Side-chain variation in a minibinder against MipA

The site addressed here on MipA, the MltA-interacting protein, is built largely from β-strands that carry aromatic and aliphatic side chains alongside charged and polar groups. A helical binder has to cover the nonpolar surface while compensating any polar group, of side chain or backbone, that it cuts off from water.

Target sequence: MSPLRHLAPMTLAAALFASPALAQDFGVTDSSGTAQAAPVTSTQSAGNVFTFTLRGGVSAAPKFLGSDEYEAGPDLGFSFKHLRLRGVPEIGGDDPWADSYGWDVHGSFRYLGKRDSSSDSALSSLDDIDPTYEVGLGVGYTAEQYEAFADIRRGFGGHEGYVGSVGIDYVVRPTDRWKLTLGPRFIWANDEFLDTYSGIDPDEATTDLPAYDPDGGLVSAGLQFGARYQINDLWGVEGAVTWDNLQGDAADSPIVDEGSNDQFRVRVGVTRVFNLRF

Starting minibinder, 71 residues: ENIPAKLIRLFMKIMHAATFGPSGDHDHDAYHDAVKDAGDVGQEILDDAEEEGVELPEDSRELAELFVALR

Structure prediction before any mutation:
Amino acid sequence: MSPLRHLAPMTLAAALFASPALAQDFGVTDSSGTAQAAPVTSTQSAGNVFTFTLRGGVSAAPKFLGSDEYEAGPDLGFSFKHLRLRGVPEIGGDDPWADSYGWDVHGSFRYLGKRDSSSDSALSSLDDIDPTYEVGLGVGYTAEQYEAFADIRRGFGGHEGYVGSVGIDYVVRPTDRWKLTLGPRFIWANDEFLDTYSGIDPDEATTDLPAYDPDGGLVSAGLQFGARYQINDLWGVEGAVTWDNLQGDAADSPIVDEGSNDQFRVRVGVTRVFNLRF
Amino acid sequence: ENIPAKLIRLFMKIMHAATFGPSGDHDHDAYHDAVKDAGDVGQEILDDAEEEGVELPEDSRELAELFVALR
């Protein structure tokens, strides 16, 4: 029974206007489906339409920042595609499988689950960290051969710091149905974030986990590979593999000595386009 | 609450469930609860449509049915 579950309405309200950053973990941003084209006035009005894609599948990720133990779980994602409202310029394009080129502004969201020290004997001396909802904004740019983004989020809950992420992908479309991406990712955070996840207070310290007071800075640098396959007009499959290498004060934490600097994440799922007409 | 309002609430429940993505420390109980809540709203929509004799648009019905099935 997490007390933070009562904060869900605030997160959901922000998410109604957001790109699909909801599937991201601690600063890793999914490059697929986040583009939002500049509005183009349409002379063809056929009523209101809201088009989005849901992704459902499975994922695996480290149990916590710096862990070498992995946890599998469900993955559910959302990607905005198109909004047509009578009397306003359209947002997005008619074809949910086509990229919308140009600049976009998007919401950026991430949930960080509880770090439960009781589940790992190496961390048993550490206080638990409550779950955190991260809420923020980002900008992106989509071109035919590359996509880039930069996001910033603030935490509410276990940490109340700031996290920034930047990424760029090279895009390849081997066929009309495949889209592949590969590119670097960089995650920054301030003192509050690192104190929460990489720091060790003197009253938590042990011989194996000495006190540690990190400064903010670069948290990780890594690569993400993504793939999307269009099955038909409504259905697809997508997945991503992310490797992040912890850097700076995050990497120097005694917590990482009990785990690993290499943090891998994988997800795979089925996607479905929904066209809500109203 | 009418059907259009319940569709908005369904979408909000889906967005909430989606926040439990592949982070390092998954909250499996919270995820299951969020998906069940979305499914319950989906069931309410389907029940209301039947009771009122309203035919839902295809994608609205399929969205509700999906989350009912995922409960």
């Amino acid at each position: 029974m997490s007390p933070l579950r009562h904060l869900a309405p605030m997160t959901l309200a922000a998410a109604l206007f957001a790109s699909p950053a909801l599937a991201q973990d601690f600063g890793v941003t999914d490059s697929s489906g986040t583009a939002q084209a500049a509005p183009v006035t349409s002379t063809q009005s056929a009523g209101n339409v809201f088009t989005f894609t849901l992704r459902g599948g499975v994922s695996a990720a480290p149990k916590f920042l710096g862990s070498d133990e992995y946890e599998a779980g469900p993955d559910l994602g959302f990607s905005f595609k198109h909004l047509r409202l009578r009397g306003v310029p359209e947002i997005g394009g008619d074809d949910p499988w086509a990229d919308s080129y140009g600049w976009d502004v998007h919401g950026s969201f991430r949930y960080l689950g509880k770090r439960d020290s009781s589940s790992d004997s190496a961390l048993s001396s550490l206080d638990d960290i409550d779950p955190t909802y991260e809420v923020g904004l980002g900008v992106g740019y989509t071109a035919e051969q590359y996509e880039a983004f930069a996001d910033i989020r603030r935490g509410f809950g276990g940490h109340e710091g700031y996290v920034g992420s930047v990424g760029i992908d090279y895009v390849v479309r081997p066929t009309d149905r495949w889209k592949l991406t590969l590119g670097p990712r960089f995650i920054w955070a301030n003192d509050e974030f690192l104190d929460t996840y990489s720091g060790i207070d003197p009253d938590e310290a042990t011989t194996d986990l000495p006190a540690y007071d990190p400064d903010g800075g670069l948290v990780s640098a890594g690569l993400q590979f993504g793939a999307r396959y269009q099955i038909n007009d409504l259905w697809g499959v997508e997945g991503a593999v992310t490797w992040d290498n912890l850097q700076g004060d995050a990497a120097d934490s005694p917590i990482v000595d009990e785990g690993s600097n290499d943090q891998f994440r994988v997800r795979v799922g089925v996607t479905r386009v929904f066209n809500l007409r109203f | 609450e009418n059907i259009p309002a319940k569709l908005i609430r369904l979408f909000m429940k889906i967005m909430h469930a989606a926040t439990f993505g592949p982070s390092g420390d998954h909250d499996h109980d919270a995820y299951h609860d969020a998906v069940k809540d979305a499914g319950d709203v989906g069931q309410e929509i389907l029940d209301d449509a039947e009771e009122e004799g309203v035919e839902l648009p295809e994608d609205s019905r399929e969205l509700a049915e999906l989350f009912v099935a995922l409960r």

All structures and effects described here are computed, and none was measured experimentally. Each mutant is made from the best design so far, called the parent, and compared with it. Swaps are always in the binder, and they are carried forward only when a mutant becomes the new parent.

1. The first mutant changes Y to W at position 31 in helix 2, where the tyrosine rests against target P74. Predicted affinity is about the same, and the parent stays. Tryptophan also lies on P74, suggesting that either ring can cover this proline. Nearby, binder H28 trades its hydrogen bond to target E71 for contact with P74.

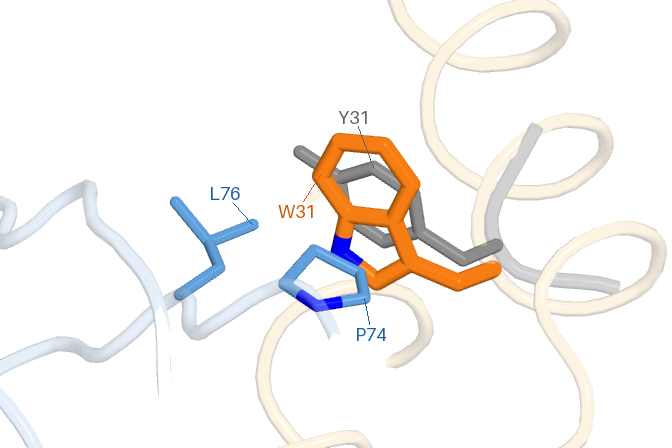
Y to W at position 31, with the old side chain gray, the new one orange, and target P74 and L76 blue. These views use one predicted model apiece and draw its polar contacts as dashes; the text goes by what most predictions agree on, which may be fewer bonds.

2. In helix 3, D to S at position 59 replaces an aspartate that contacts target F274 and N275 and hydrogen-bonds to the N275 backbone. The swap is predicted to be harmful. No reliable pose emerges, so one can only infer that serine lacks the reach or charge that suits this spot.

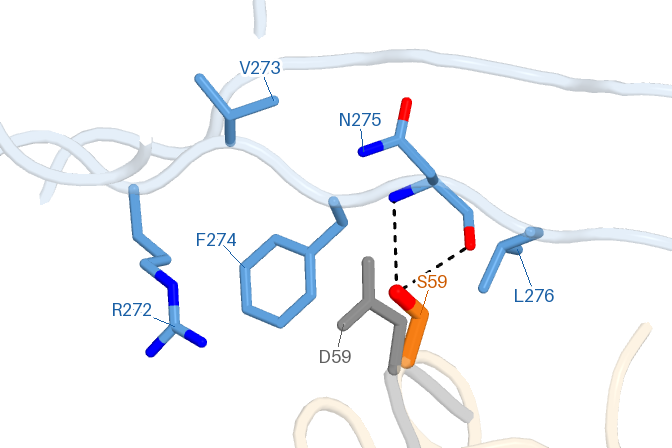
D to S at position 59, beside target R272, F274 and N275.

3. Binder F67, also in helix 3, lies against target L54 and L76. With F to W at position 67, predicted affinity is lower. The mutant cannot be placed on the target with confidence, which leaves no contacts to explain why the larger ring fares poorly in this parent.

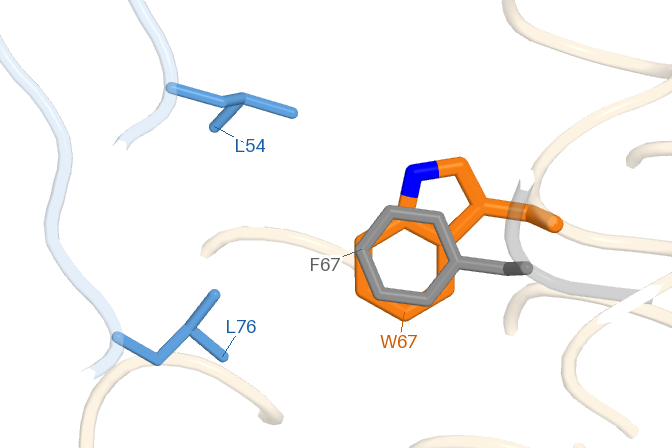
F to W at position 67, with target L54 and L76.

4. Two swaps in helix 1 come together: F to Y at position 11 and A to F at position 17. Binder F11 sits among target F50, F52 and F78, while A17 only grazes target L76. The modelled interface deteriorates sharply, and the pose is uncertain. A hydroxyl in a nonpolar cluster or a bulky ring in alanine's place could be responsible, but their effects cannot be separated.

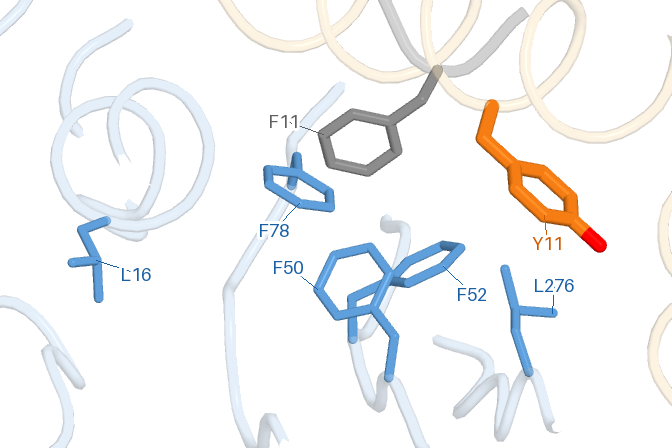
F to Y at position 11, among target F50, F52 and F78.

5. The swap of D to E at position 29 lengthens a helix 2 side chain that has no persistent contact with the target. It is predicted to be harmless, with no gain over the parent. Glutamate finds no lasting partner either, as might be expected when the same charge simply extends a little farther.

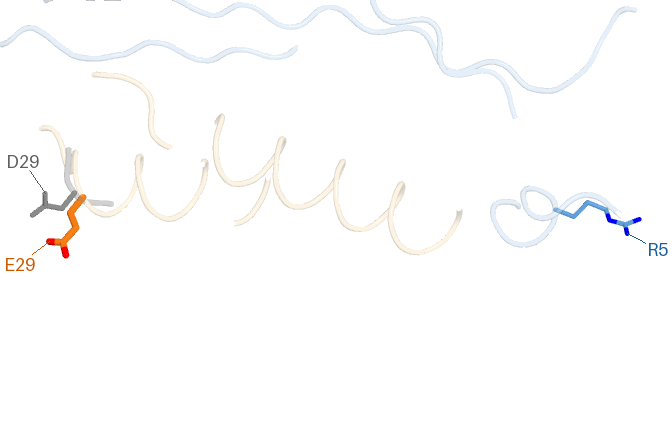
D to E at position 29, shown with target R5.

6. Near the end of helix 1, P to G at position 22 removes a proline in faint contact with target S59, A61, D75 and R265. Predicted affinity is much higher, and this mutant becomes the parent. The glycine itself only brushes target D75 and L76, but the binder shifts, and its neighbouring G21 forms backbone-to-backbone hydrogen bonds with those residues. Binder H26 also reaches target P74, while binder H16 loses its bond to target Y133. Removing the rigid ring probably frees the main chain to meet the target strand.

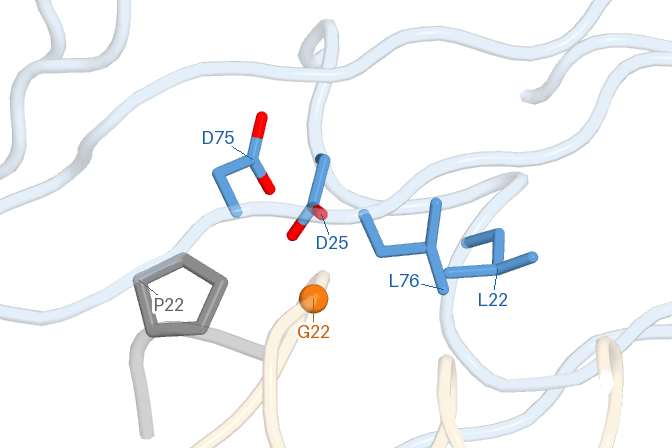
P to G at position 22 near target D75 and L76, with the old binder superposed on the new pose.

7. Changing G to N at position 21 adds a side chain to the residue whose backbone now bonds to target D75 and L76. This is predicted to be very harmful. The pose moves, asparagine merely skims target P74 and D75, and binder H26 leaves target G73 and P74. The likely cost is the loss of the backbone bonds with little to replace them.

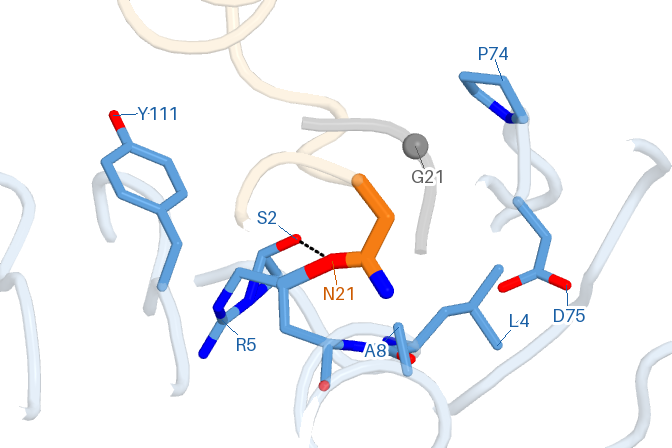
G to N at position 21, with target P74, D75 and Y111.

8. This mutant combines I to R at position 14 with A to S at position 18, helix 1 sites that cover target L54 and L76 respectively. Predicted affinity is far lower, and no dependable pose is obtained. Charged or polar groups plausibly make poor partners for these leucines, although neither swap can be blamed individually.

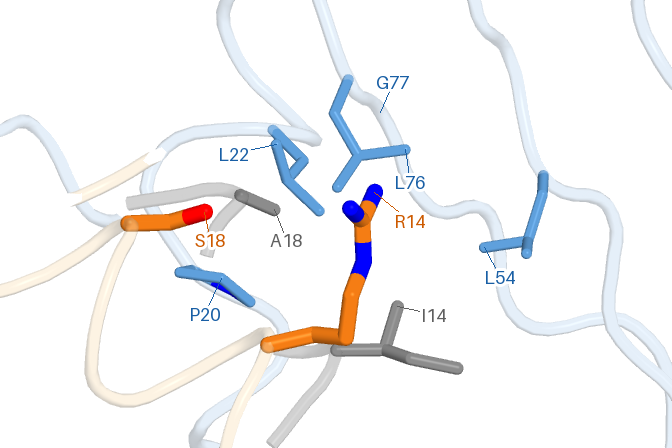
I to R at position 14 and A to S at position 18, laid onto the earlier pose beside target L54, L76 and G77.

9. In the loop after helix 1, binder H26 nestles against target S59, A72, G73 and P74, hydrogen-bonding to S59 and the G73 backbone. On swapping H to Q at position 26, the modelled interface deteriorates. Glutamine bonds instead to the backbone of target K63, and in the altered pose binder G21 loses its bonds to target D75 and L76. The flat imidazole seems to combine packing and hydrogen bonding in a way that a flexible amide does not reproduce.

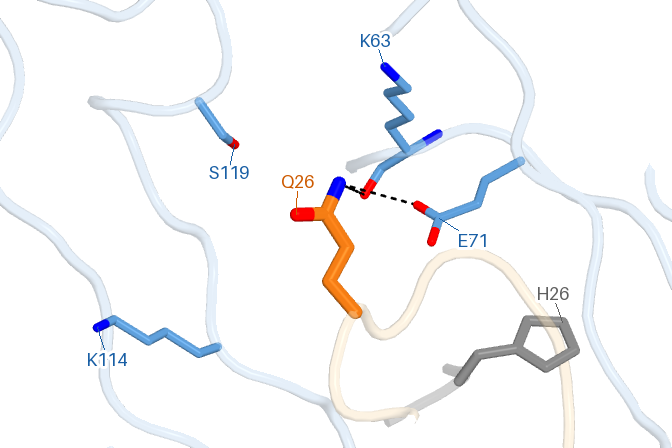
H to Q at position 26 near target K63 and E71, with the old binder superposed on the new pose.

10. A to D at position 18 puts a carboxylate where a methyl group meets target L76. The result is a much lower predicted affinity. Aspartate still touches L76 and even bonds to the backbone of target G77, but the binder moves, losing the contact of its H26 with target P74 and a bond from its D59 to target N275. Stripping water from a charge beside leucine probably costs more than the new bond returns.

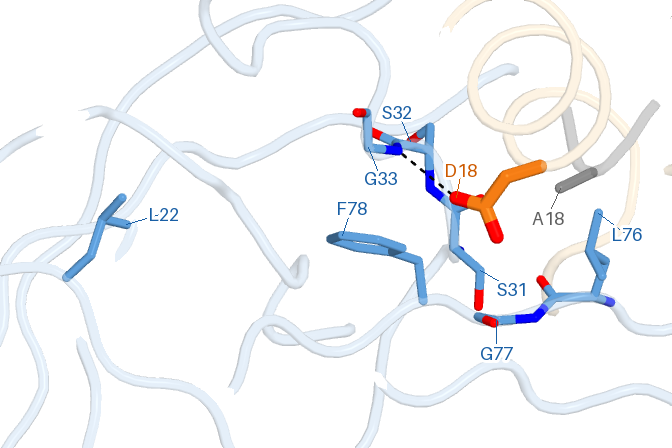
A to D at position 18, against target L76, G77 and F78.

11. With G to H at position 21, a ring is added to the residue that pairs with the backbone of target D75 and L76. The modelled interface deteriorates severely. In a displaced pose, histidine meets target F26, the backbone pairing disappears, and binder H26 comes away from target G73 and P74. Like asparagine, this polar side chain appears to disturb the approach to the strand without adequate compensation.

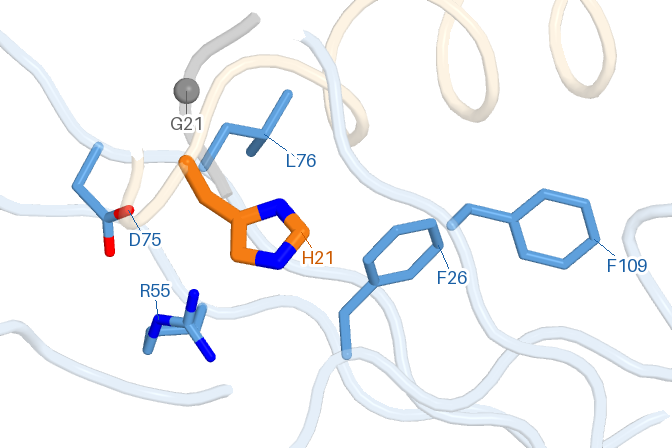
G to H at position 21 with target F26, D75 and L76, the old binder laid onto the new pose.

12. F to V at position 11 shrinks the side chain lying among target F50, F52 and F78. The swap is predicted to be helpful and enters the parent. Valine touches the same rings in a shifted pose, where binder H16 regains its bond to target Y133 and binder A18 reaches target G77. Some contacts lapse, including the bond from binder G21 to target L76. A compact nonpolar group may let helix 1 settle more favourably overall.

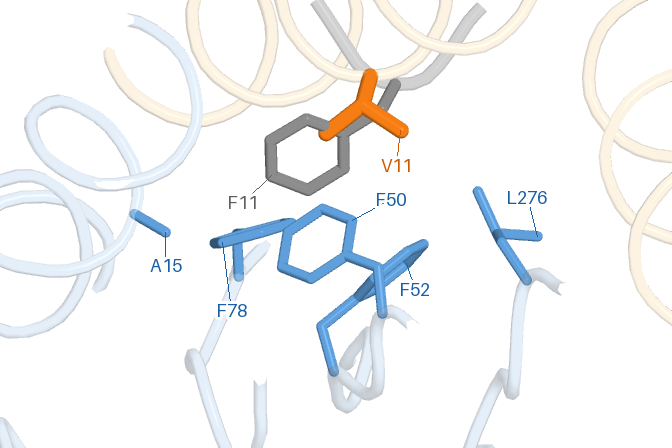
F to V at position 11, among target F50, F52 and F78.

13. In this parent, binder D59 forms a salt bridge with target R272, contacts F274 and N275, and bonds to the N275 backbone. After the swap of D to P at position 59, predicted affinity is lower. Proline retains only the packing against N275. Taken with the serine mutant, this suggests that the polar interactions of aspartate help secure helix 3.

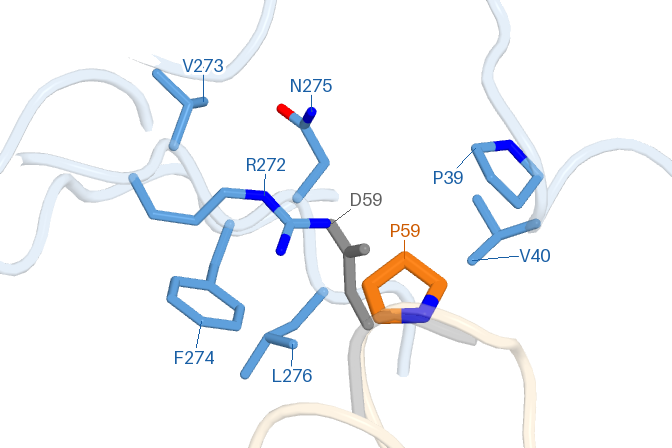
D to P at position 59, beside target R272, F274 and N275.

14. F to I at position 20 is paired with G to S at position 22. Binder F20 leans on target Y111 and Y133, whereas G22 lightly touches target S59, P74 and D75. The modelled interface improves, and both swaps are carried forward. Isoleucine keeps the Y111 contact, and the backbones of binder G21 and S22 now bond to that of target L76. Binder A18 gains target F78 and binder S23 gains target Y111, though binder V11 leaves target F52. Better backbone pairing is a plausible cause, but neither swap can be credited alone.

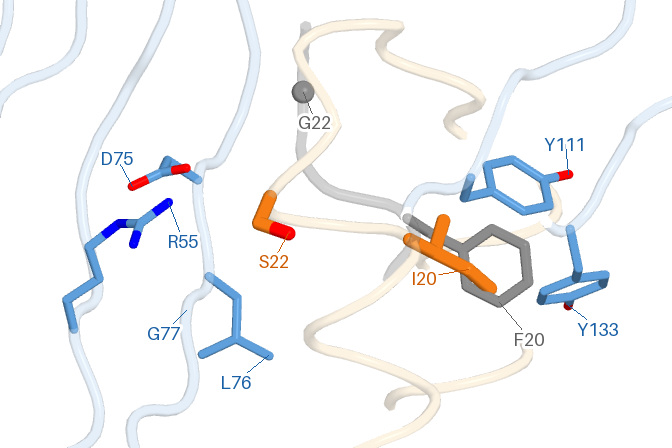
F to I at position 20 and G to S at position 22 near target L76, Y111 and Y133, with the old binder superposed on the new pose.

15. F to W at position 67 is now made in the current parent, whose phenylalanine still covers target L54 and L76. Predicted affinity is essentially unchanged, and phenylalanine is retained. Tryptophan lies on the same leucines, and binder V11 recovers target F52. The contrast with mutant 3 suggests that tolerance of the larger ring depends on the rest of the interface.

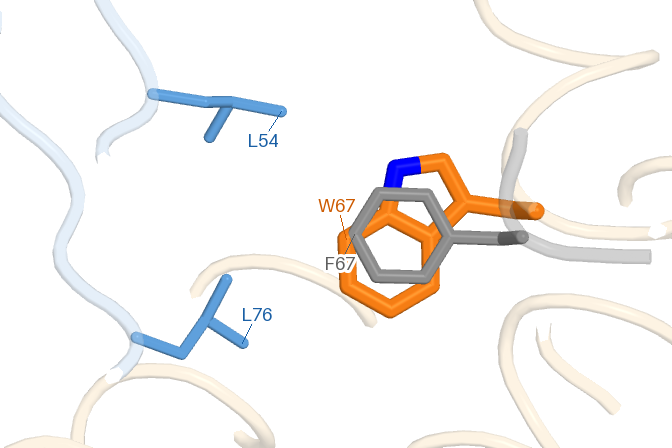
F to W at position 67, next to target L54 and L76.

16. This mutant carries G to L at position 21 and D to N at position 25. Binder G21 bonds to the backbone of target L76, while D25, in the loop, contacts target L112 and bonds to the G113 backbone. The pair is predicted to be harmless, and the parent stands. Leucine spreads over target P74, D75 and L76, asparagine only grazes target Y111 and G113, and the backbone bonds to L76 are lost. Nonpolar packing may offset that loss as asparagine and histidine at position 21 did not, though the different parent and second swap cloud the comparison.

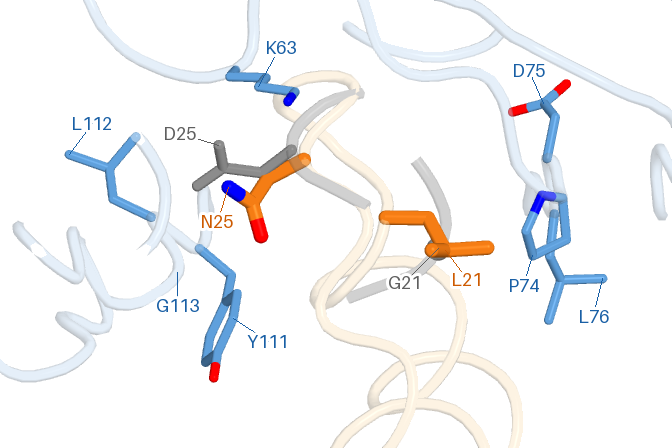
G to L at position 21 and D to N at position 25, with target P74, D75, L76, L112 and G113.

17. I to F at position 8 accompanies L to I at position 66. Binder I8 in helix 1 contacts target P9 and F278, and L66 in helix 3 scarcely reaches target L54 and F274. The modelled interface is neither better nor worse, so neither swap is kept. Binder F8 has no steady partner and its neighbour L7 leaves target F278, while binder I66 settles against target F274. A loss at one site may balance a gain at the other.

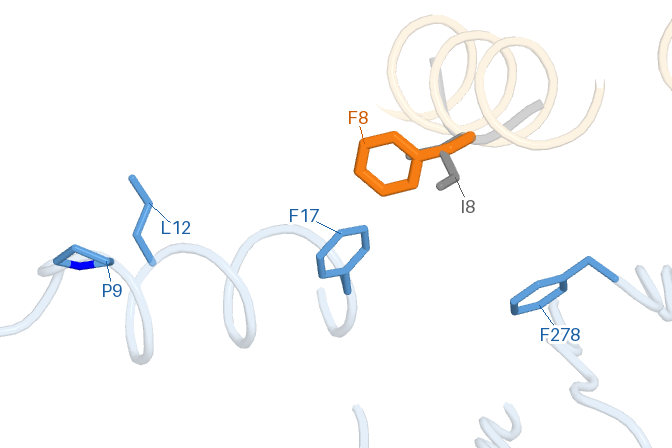
I to F at position 8, with target P9, L12 and F278.

The best design overall is mutant 14, whose predicted affinity is far higher than that of the start and whose interface is modelled with confidence. Its net changes are F to V at position 11, F to I at position 20 and, by way of glycine, P to S at position 22.

Final sequence: ENIPAKLIRLVMKIMHAATIGSSGDHDHDAYHDAVKDAGDVGQEILDDAEEEGVELPEDSRELAELFVALR

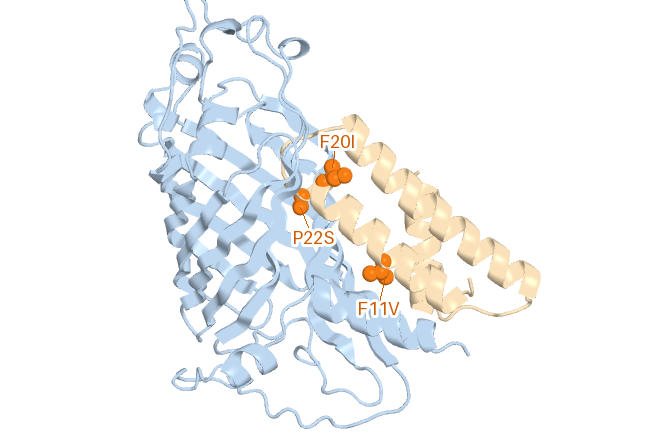
The whole final complex, with the target pale blue, the binder pale orange and the side chains that differ from the start as orange spheres.

The predictions favour a binder that lays a nonpolar face across the target strands. In helix 1, V11 and M15 meet target F50 and F78, I14 meets target L54, A18 meets target L76, and I20 meets target Y111. Binder Y31, L63 and F67 extend this coverage. Extra bulk offers no evident advantage: valine is preferred to phenylalanine at position 11, and tryptophan adds nothing at 31 or 67.

The favoured polar contacts are more particular. Glycine at position 21 and a small residue at 22, glycine or serine, allow backbone pairing with the target strand around L76. Histidine at 26 fits against target S59 and G73, and aspartate at 59 engages target R272 and N275, with binder E62 also bridging to R272. The predictions argue against proline at 22, asparagine or histidine at 21, glutamine at 26, serine or proline at 59, and charge on the nonpolar face, most clearly at position 18.